The target was a cell wall hydrolase SleB domain-containing protein from Alphaproteobacteria.

Target sequence: MGRASDLFDGTPTLAEMAEIANEVSQLVGDDESEESRVAFAWMLLNRRAAREQFDGGKRPANFADADFLLSLAALCRAWAGAVPDPTRGATQFHPHTELPGWARQSSPRALIGGNFFYAP

Starting binder: MSEEVKEFRRRVLEDEDFMPELLKELKEEYGFSKRDLEVVKAFMEAVKDFKENGVADEEFIDELLEFQFNVILAKIEKKKKK

Folding the sequences together gives this model.
């Protein structure tokens, strides 16, 4: 099953989705691709399903901001099963220009939008 | 849910010509940017995905539709003042 809804008991509220989407938009940063939005949306949902802490948004959500709104739409599409998890269960990432110590003994599950994604 | 949101819901879910007609109107009559139009399109597709895949109840779908409607309406109001 490639649907985020399979990981949880019921659909989050729209407000809960917006909180996750706010972090998606901040992680995507200047990479405005839909593919990156979907990848980070899935990674954050995987973290939540595994009960791992995520960094939380450092700025309040701006509901007039297109980057936030596109991230919310991407999260909703991931939840709805329109796009299966392109990261194959990832919960961690790093930009391809770095190699953090925690990644040295692991094989990435995906390279999306210039970021390597890793499962636990 | 207001009667306007109910009609929006019906058209999004049942009228395959609605999305291109709406996007054209928002661009031509209200001057929506490429990014604004991308937002509208992405939300309409997300709503259809929820409905087609049966992964959320009708209450969530209605919330998402009402949110989308209000985002569009707020942008229209801002564009009308300029």
């Amino acid at each position: 099953m490639g649907r985020a809804s399979d990981l949880f008991d019921g659909t989050p509220t729209l407000a809960e989705m917006a909180e996750i989407a706010n972090e998606v938009s901040q992680l995507v940063g200047d990479d405005e691709s839909e593919e990156s939005r979907v990848a980070f949306a899935w990674m954050l949902l995987n973290r939540r399903a595994a009960r791992e802490q995520f960094d939380g948004g450092k700025r309040p959500a701006n509901f007039a901001d297109a980057d936030f709104l596109l991230s919310l739409a991407a999260l909703c599409r991931a939840w709805a099963g329109a796009v299966p998890d392109p990261t194959r269960g990832a919960t961690q990432f790093h930009p391809h220009t770095e190699l953090p110590g925690w990644a040295r003994q692991s094989s990435p599950r995906a390279l999306i939008g210039g970021n390597f994604f890793y499962a636990p | 849910m207001s009667e306007e949101v109910k009609e929006f819901r019906r058209r999004v879910l049942e009228d395959e010509d609605f999305m291109p007609e709406l996007l054209k109107e928002l661009k031509e009559e209200y001057g929506f940017s490429k990014r604004d139009l991308e937002v509208v399109k992405a939300f309409m597709e997300a709503v259809k995905d929820f409905k087609e895949n049966g992964v959320a109840d009708e209450e969530f779908i209605d919330e998402l539709l009402e949110f989308q409607f209000n985002v569009i309406l707020a942008k229209i109001e801002k564009k009308k003042k300029k």

All structures and shifts in binding described here were computed, not measured.

The first mutant combined F43L, V55T and A74R. Binder Phe43 had packed against target Leu69, Leu72 and Ala73, and Val55 against target Arg3 and Ala80, while binder Ala74 had no steady partner. In simulations of the complex, the mutant bound about as favorably as the starting binder, which remained the baseline. Leu43 kept only Ala73 and Arg74 found no partner, but Thr55 added hydrogen bonds involving target Trp79 and Ala80, perhaps offsetting the lost packing.

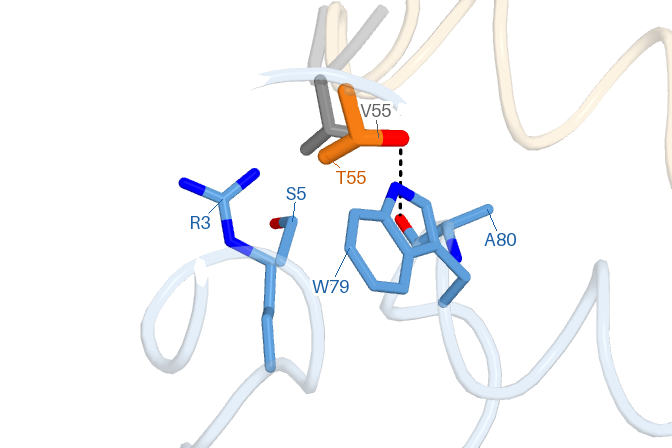
V55T near target Arg3, Trp79 and Ala80, with the old side chain gray, the new one orange and target residues blue. The close-ups each come from a single predicted structure, whose polar contacts are dashed; a bond that most other predictions lack is treated as absent in the text.

E38A and E45Y changed a glutamate resting on target Leu70 and another grazing target Arg77. With both applied, binding was predicted to stay flat, so the baseline stood. Ala38 hardly reached Leu70, while Tyr45 settled against Arg77, possibly an even trade.

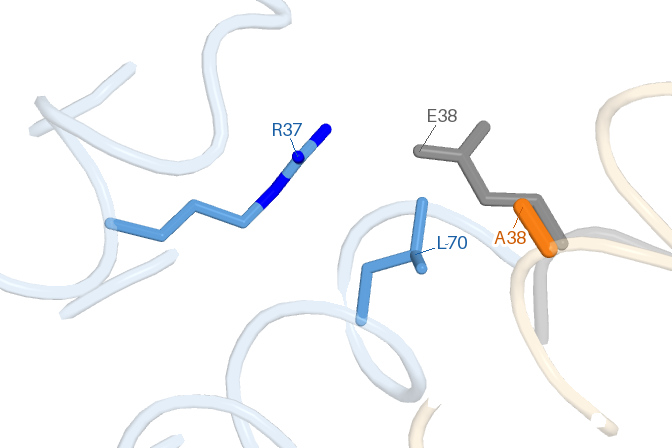
E38A near target Arg37 and Leu70.

R35K, E45M and F60H followed. Binder Arg35 had formed salt bridges with target Glu32 and Asp67, Glu45 had brushed target Arg77, and Phe60 had covered target Thr11, Leu14 and Met17. The changes likely made a looser binder and were dropped. Lys35 preserved the bridges and Met45 still brushed Arg77, but His60 retained only Thr11. A polar ring probably suited that hydrophobic patch poorly.

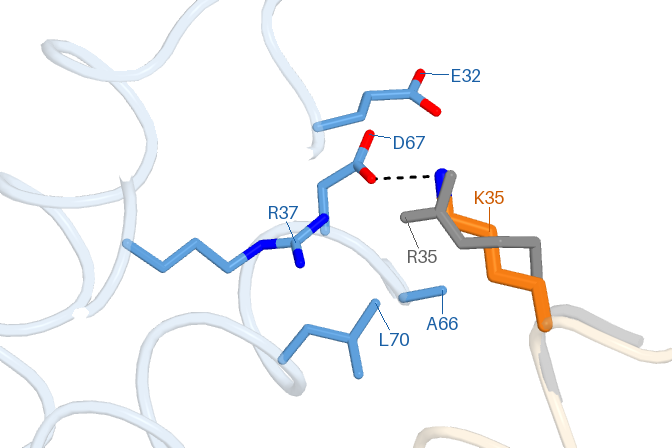
R35K near target Glu32, Arg37 and Asp67.

F43I, L64I and F67H altered Phe43, on target Leu69, Leu72 and Ala73; Leu64, on target Cys76; and Phe67, on target Leu14, Leu69 and Leu72. Predicted engagement remained steady, and the baseline was kept. Ile43 held only Leu69, Ile64 made glancing contacts, and His67 moved to target Phe63. New packing elsewhere, including binder Ala46 on target Ala73, may have compensated.

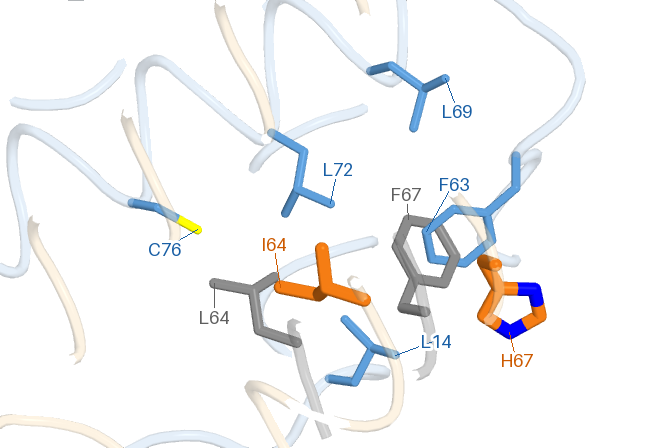
F67H and L64I near target Leu14, Phe63, Leu69 and Cys76.

R35Y, D49Q and V71W replaced Arg35, paired with target Glu32 and Asp67; Asp49, paired with target Arg77; and Val71, against target Leu69. The mutant lost heavily to the baseline on predicted affinity and was discarded. No reliable complex emerged. Removing salt bridges or forcing in a bulky tryptophan could each have been responsible.

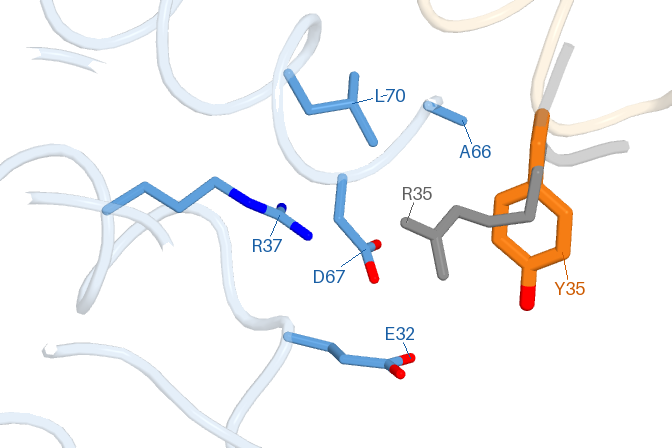
R35Y near target Glu32, Arg37 and Asp67.

A42V, F60G and L64M came next. Binder Ala42 had skimmed target Leu70 and Ala73, Phe60 had covered target Thr11, Leu14 and Met17, and Leu64 had met target Cys76. Incorporating the changes was predicted to reduce affinity sharply, and the baseline stayed. The binder could not be placed with confidence. Gly60 was a plausible cause, since glycine offers no side chain for packing and tends to destabilize helices.

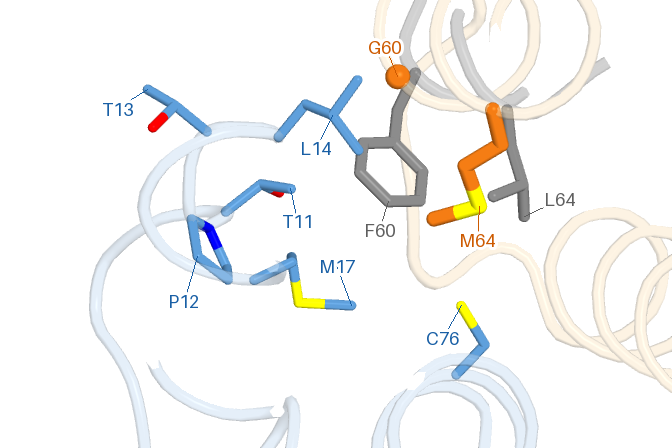
F60G and L64M near target Thr11, Leu14, Met17 and Cys76.

V39A and F67N shrank Val39, which sat on target Ala66, Leu69 and Leu70, and Phe67, which lay on target Leu14, Leu69 and Leu72. In simulations, this mutant bound more favorably and became the baseline. Ala39 kept the valine's partners, and both Asn67 and binder Phe43 met target Phe63. Binder Ala46 gained target Ala73 and Arg77, though some contacts with target Ala80 lapsed. The smaller side chains may have let the helices seat better, but neither change was tested alone.

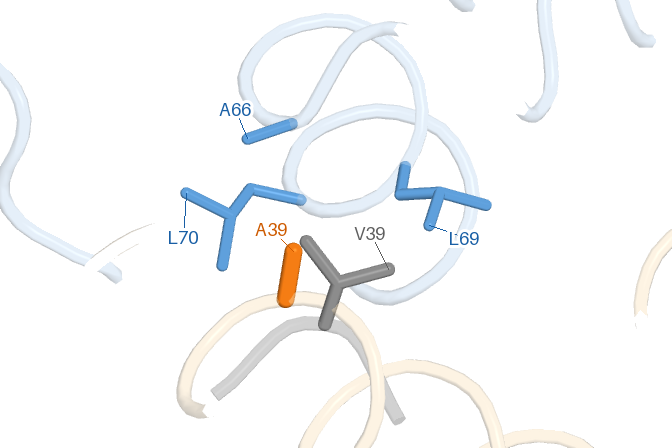
V39A near target Ala66, Leu69 and Leu70.

A39Y, F43V and K75M changed Ala39, on target Ala66, Leu69 and Leu70; Phe43, on target Phe63, Leu69 and Leu72; and Lys75, hydrogen-bonded to the backbone of target Ala64. With these applied, predicted binding fell steeply, and the mutant was set aside. It yielded no dependable structure of the complex. Tyrosine probably overfilled a space that alanine had fitted, although the other changes may have contributed.

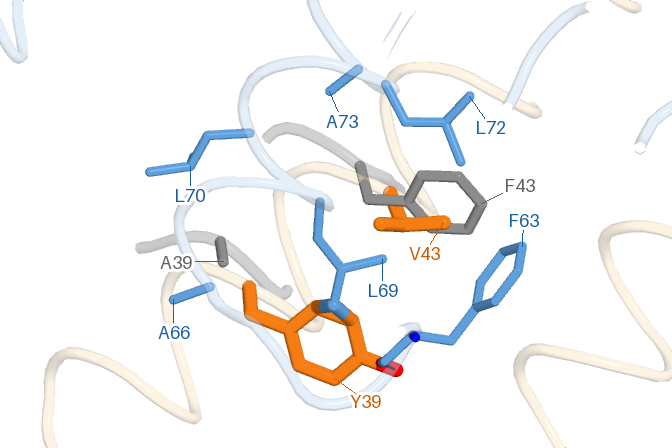
A39Y and F43V near target Phe63, Ala66, Leu69 and Leu72.

A42G and E45Y involved residues with only light contacts, Ala42 to target Leu70 and Ala73, and Glu45 to target Arg77. The pair likely made the binder looser than the baseline and was not kept. Both new residues merely grazed the target. Since an earlier mutant had tolerated Tyr45, suspicion fell on glycine loosening the binder's third helix.

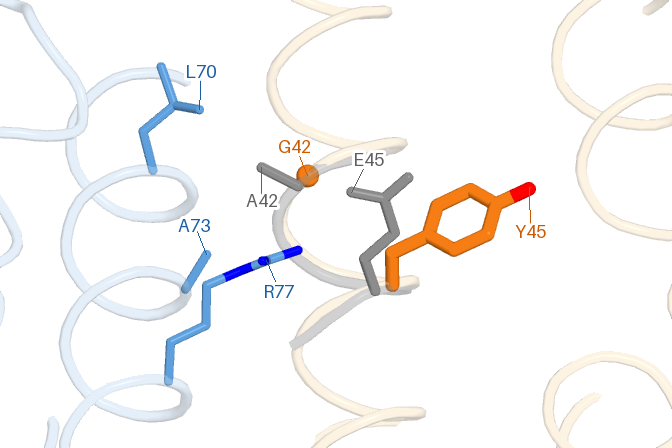
A42G and E45Y near target Leu70, Ala73 and Arg77.

A42D, D57T and Q68I replaced Ala42, lightly touching target Leu70 and Ala73; Asp57, a loop residue just reaching target Thr11; and Gln68, on target Leu69. Predicted engagement intensified, and this mutant became the baseline. Asp42 packed on Leu70 and formed a salt bridge and a hydrogen bond with target Arg77, while binder Asp49 lost its own bridge to that arginine. Ile68 stayed on Leu69, and Thr57 had no lasting contact. The new charge pairing and a more hydrophobic neighbor for Leu69 may both have helped, despite Asp42 lying near the like charge of target Glu34.

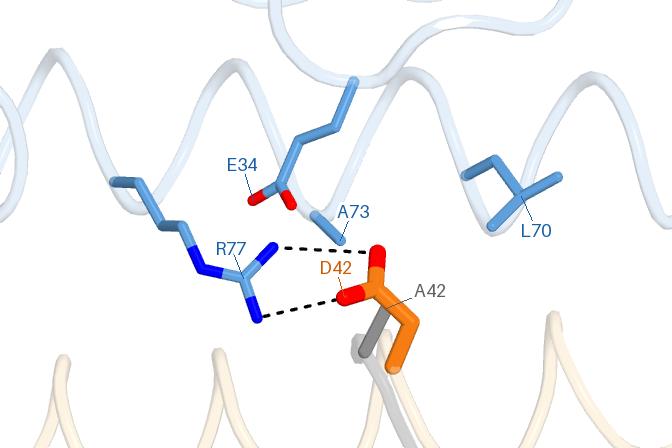
A42D near target Glu34, Leu70 and Arg77.

F50L and V55T changed Phe50, on target Cys76, Trp79 and Ala80, and Val55, which touched target Arg3, Trp79 and Ala80 and hydrogen-bonded to target Thr11. The mutant tied on predicted affinity, leaving the baseline in place. Leu50 kept the same partners, and Thr55 held Trp79 and Ala80. Binder Asp42 lost its bonds to target Arg77, perhaps balanced by new contacts such as a hydrogen bond from binder Asn53 to target Ala80.

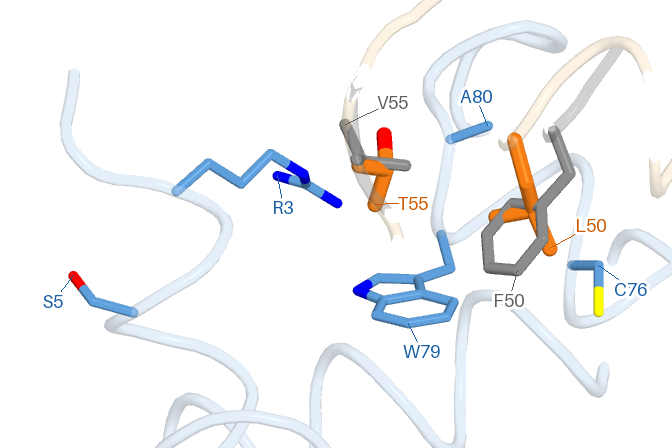
V55T and F50L near target Arg3, Cys76, Trp79 and Ala80.

A39V and F50L enlarged Ala39, on target Ala66, Leu69 and Leu70, and trimmed Phe50, on target Cys76, Trp79 and Ala80. Incorporating them was expected to reduce affinity, so neither was retained. Both positions kept their partners, but binder Asp42 lost its bonds to target Arg77 and binder Phe43 left target Phe63. With Leu50 just tolerated, the extra bulk of Val39 seemed the likelier cause.

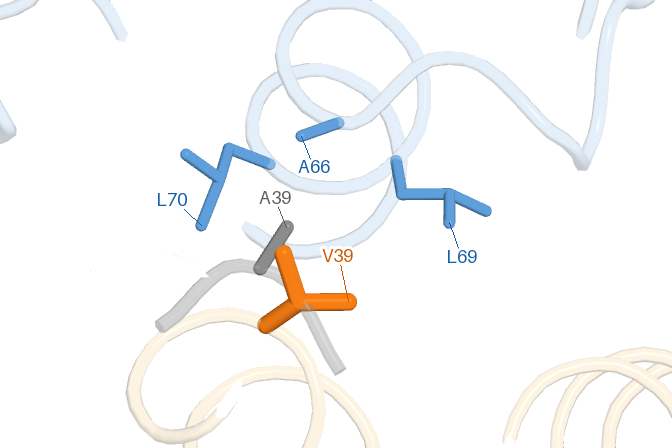
A39V near target Ala66, Leu69 and Leu70.

A46Y, F60L and N67I altered Ala46, against target Ala73 and Arg77; Phe60, against target Leu14 and Met17; and Asn67, against target Phe63. In simulations, the mutant bound far less favorably than the baseline and was dropped. No trustworthy arrangement was found. Where even alanine reached the target helix, tyrosine probably had no room, though its effect was not isolated.

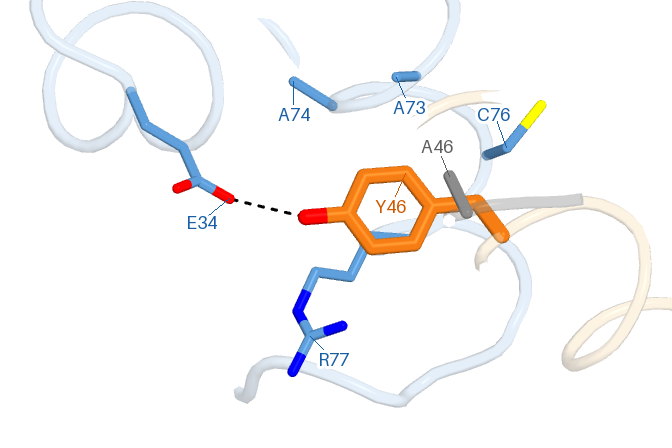
A46Y near target Ala73, Cys76 and Arg77.

A39V was then combined with V55T and D62N. Binder Ala39 had rested on target Ala66, Leu69 and Leu70, Val55 had contacted target Arg3, Thr11, Trp79 and Ala80, and Asp62 had no steady partner. With these applied, predicted binding went down, and the baseline held. Val39 kept its neighbors, but binder Arg35 left target Ala66. Thr55 touched target Arg3, Ser5 and Ala80, and Asn62 remained unengaged. Again, valine may have wedged the helices slightly apart.

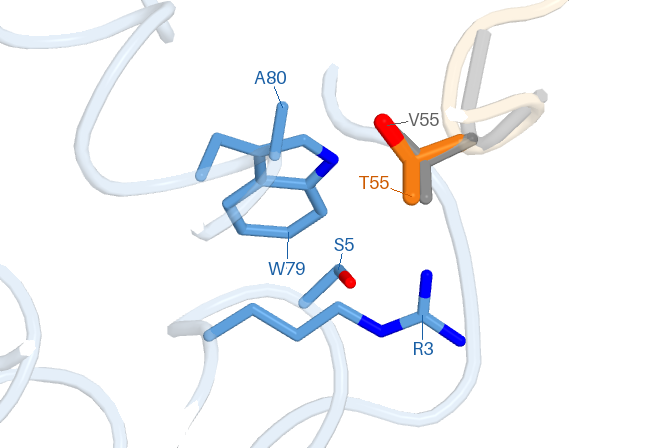
V55T near target Arg3, Ser5, Trp79 and Ala80.

F43L and A74R changed Phe43, now on target Phe63, Leu69, Leu72 and Ala73, and binder Ala74, still without a steady partner. They likely made a much looser binder and were discarded. Leu43 lost Phe63, Arg74 found nothing, and binder Ala39 and Asp42 shed contacts. Both changes had been tolerated alongside V55T in the starting binder, so the ring may have mattered more once it reached Phe63.

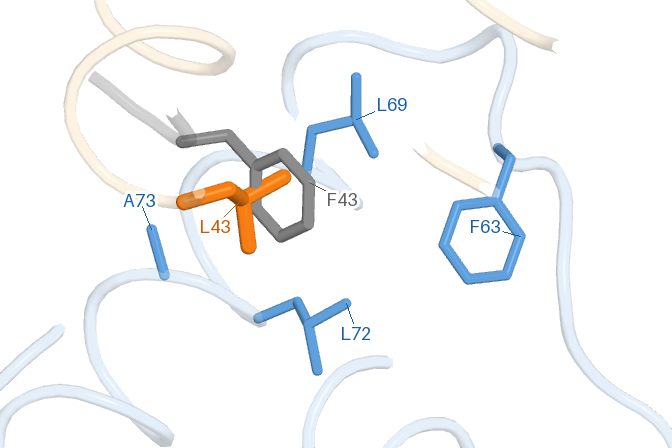
F43L near target Phe63, Leu69, Leu72 and Ala73.

F50L, E63D and L64F replaced Phe50, on target Cys76, Trp79 and Ala80; Glu63, on target Leu14; and Leu64, on target Phe63. Predicted engagement faded, and the baseline remained. Leu50 lost Ala80, Asp63 kept Leu14, and Phe64 switched to target Leu14, Leu72 and Cys76. The larger ring may have displaced its neighbors, since binder Phe43 also left target Ala73.

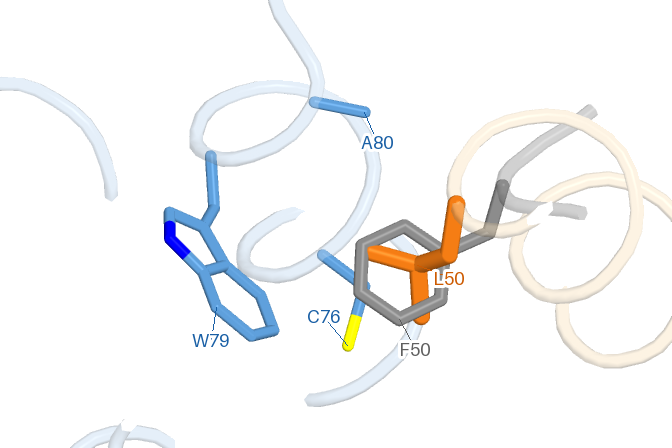
F50L near target Cys76, Trp79 and Ala80.

R35H, A39Y and F43V changed successive turns of one helix: Arg35, bridged to target Glu32 and Asp67; Ala39, on target Ala66, Leu69 and Leu70; and Phe43, on target Phe63, Leu69, Leu72 and Ala73. The mutant lost to the baseline on predicted affinity by a wide margin and was abandoned. As in the earlier mutant carrying Tyr39 and Val43, no credible complex formed. Mostly uncharged histidine was probably also a poor partner for the target's acids.

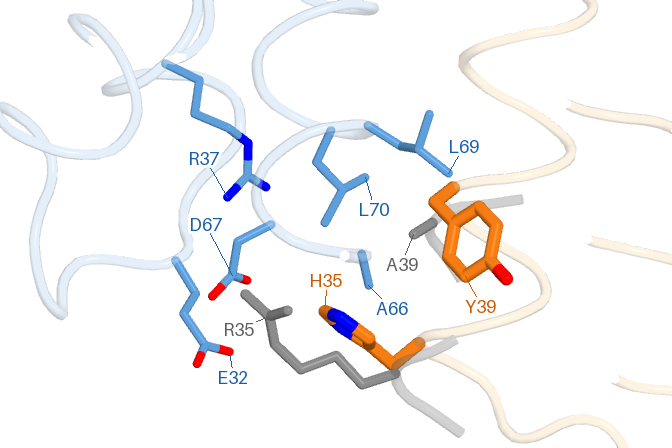
R35H and A39Y near target Glu32, Ala66, Asp67 and Leu70.

E45I and F69L involved Glu45, which only brushed target Arg77, and binder Phe69, which had no steady target contact. Incorporating them was predicted to reduce affinity, and they were not kept. Neither new residue engaged the target, yet binder Asp42 lost its salt bridge to Arg77 and binder Leu64 left target Phe63. Direct contacts did not explain these shifts.

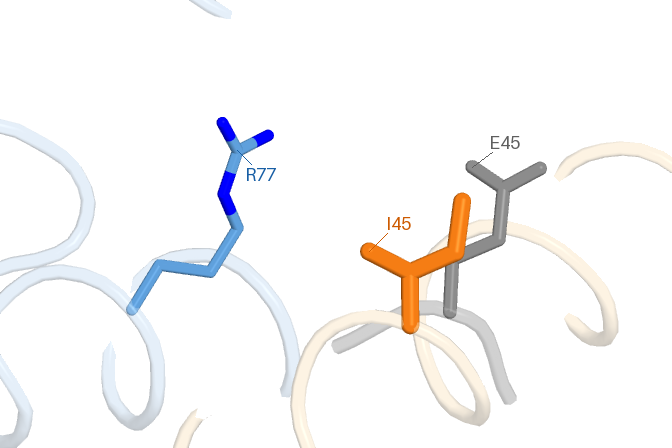
E45I near target Arg77.

The best design overall carried V39A, A42D, D57T, F67N and Q68I. It was predicted to bind far better than the starting binder, with a confidently modelled interface.

Final binder: MSEEVKEFRRRVLEDEDFMPELLKELKEEYGFSKRDLEAVKDFMEAVKDFKENGVATEEFIDELLENIFNVILAKIEKKKKK

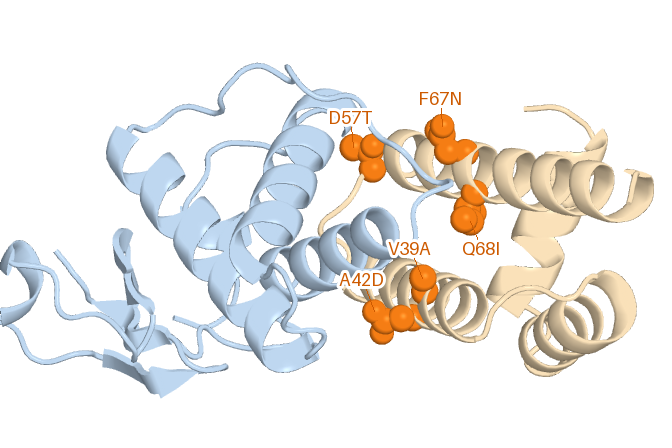
The final complex, with the target pale blue, the binder pale orange and the side chains that differ from the start as orange spheres.

Taken together, the predictions favored a binder whose third and fourth helices fit closely over the target's hydrophobic surface. They favored alanine at binder positions 39 and 46, facing the target helix from Ala66 to Arg77. Larger hydrophobic residues filled out the interface: Phe43 on target Phe63, Leu69, Leu72 and Ala73; Phe50, where leucine was sometimes tolerated, on target Cys76, Trp79 and Ala80; Phe60 on target Leu14 and Met17; and Ile68 on target Leu69. Binder Asn67, Leu64 and Val71 gathered around target Phe63.

At the edges, the predictions favored a positive residue at binder position 35 for target Glu32 and Asp67, and aspartate at 42 for target Arg77, with binder Val55 and Lys75 adding hydrogen bonds. They disfavored mutants with more bulk at 39 or 46, glycine in the contact helices, loss of the charge at 35, or replacement of Phe60 or, in the final design, Phe43. Because every mutant combined changes, these preferences remained inferences.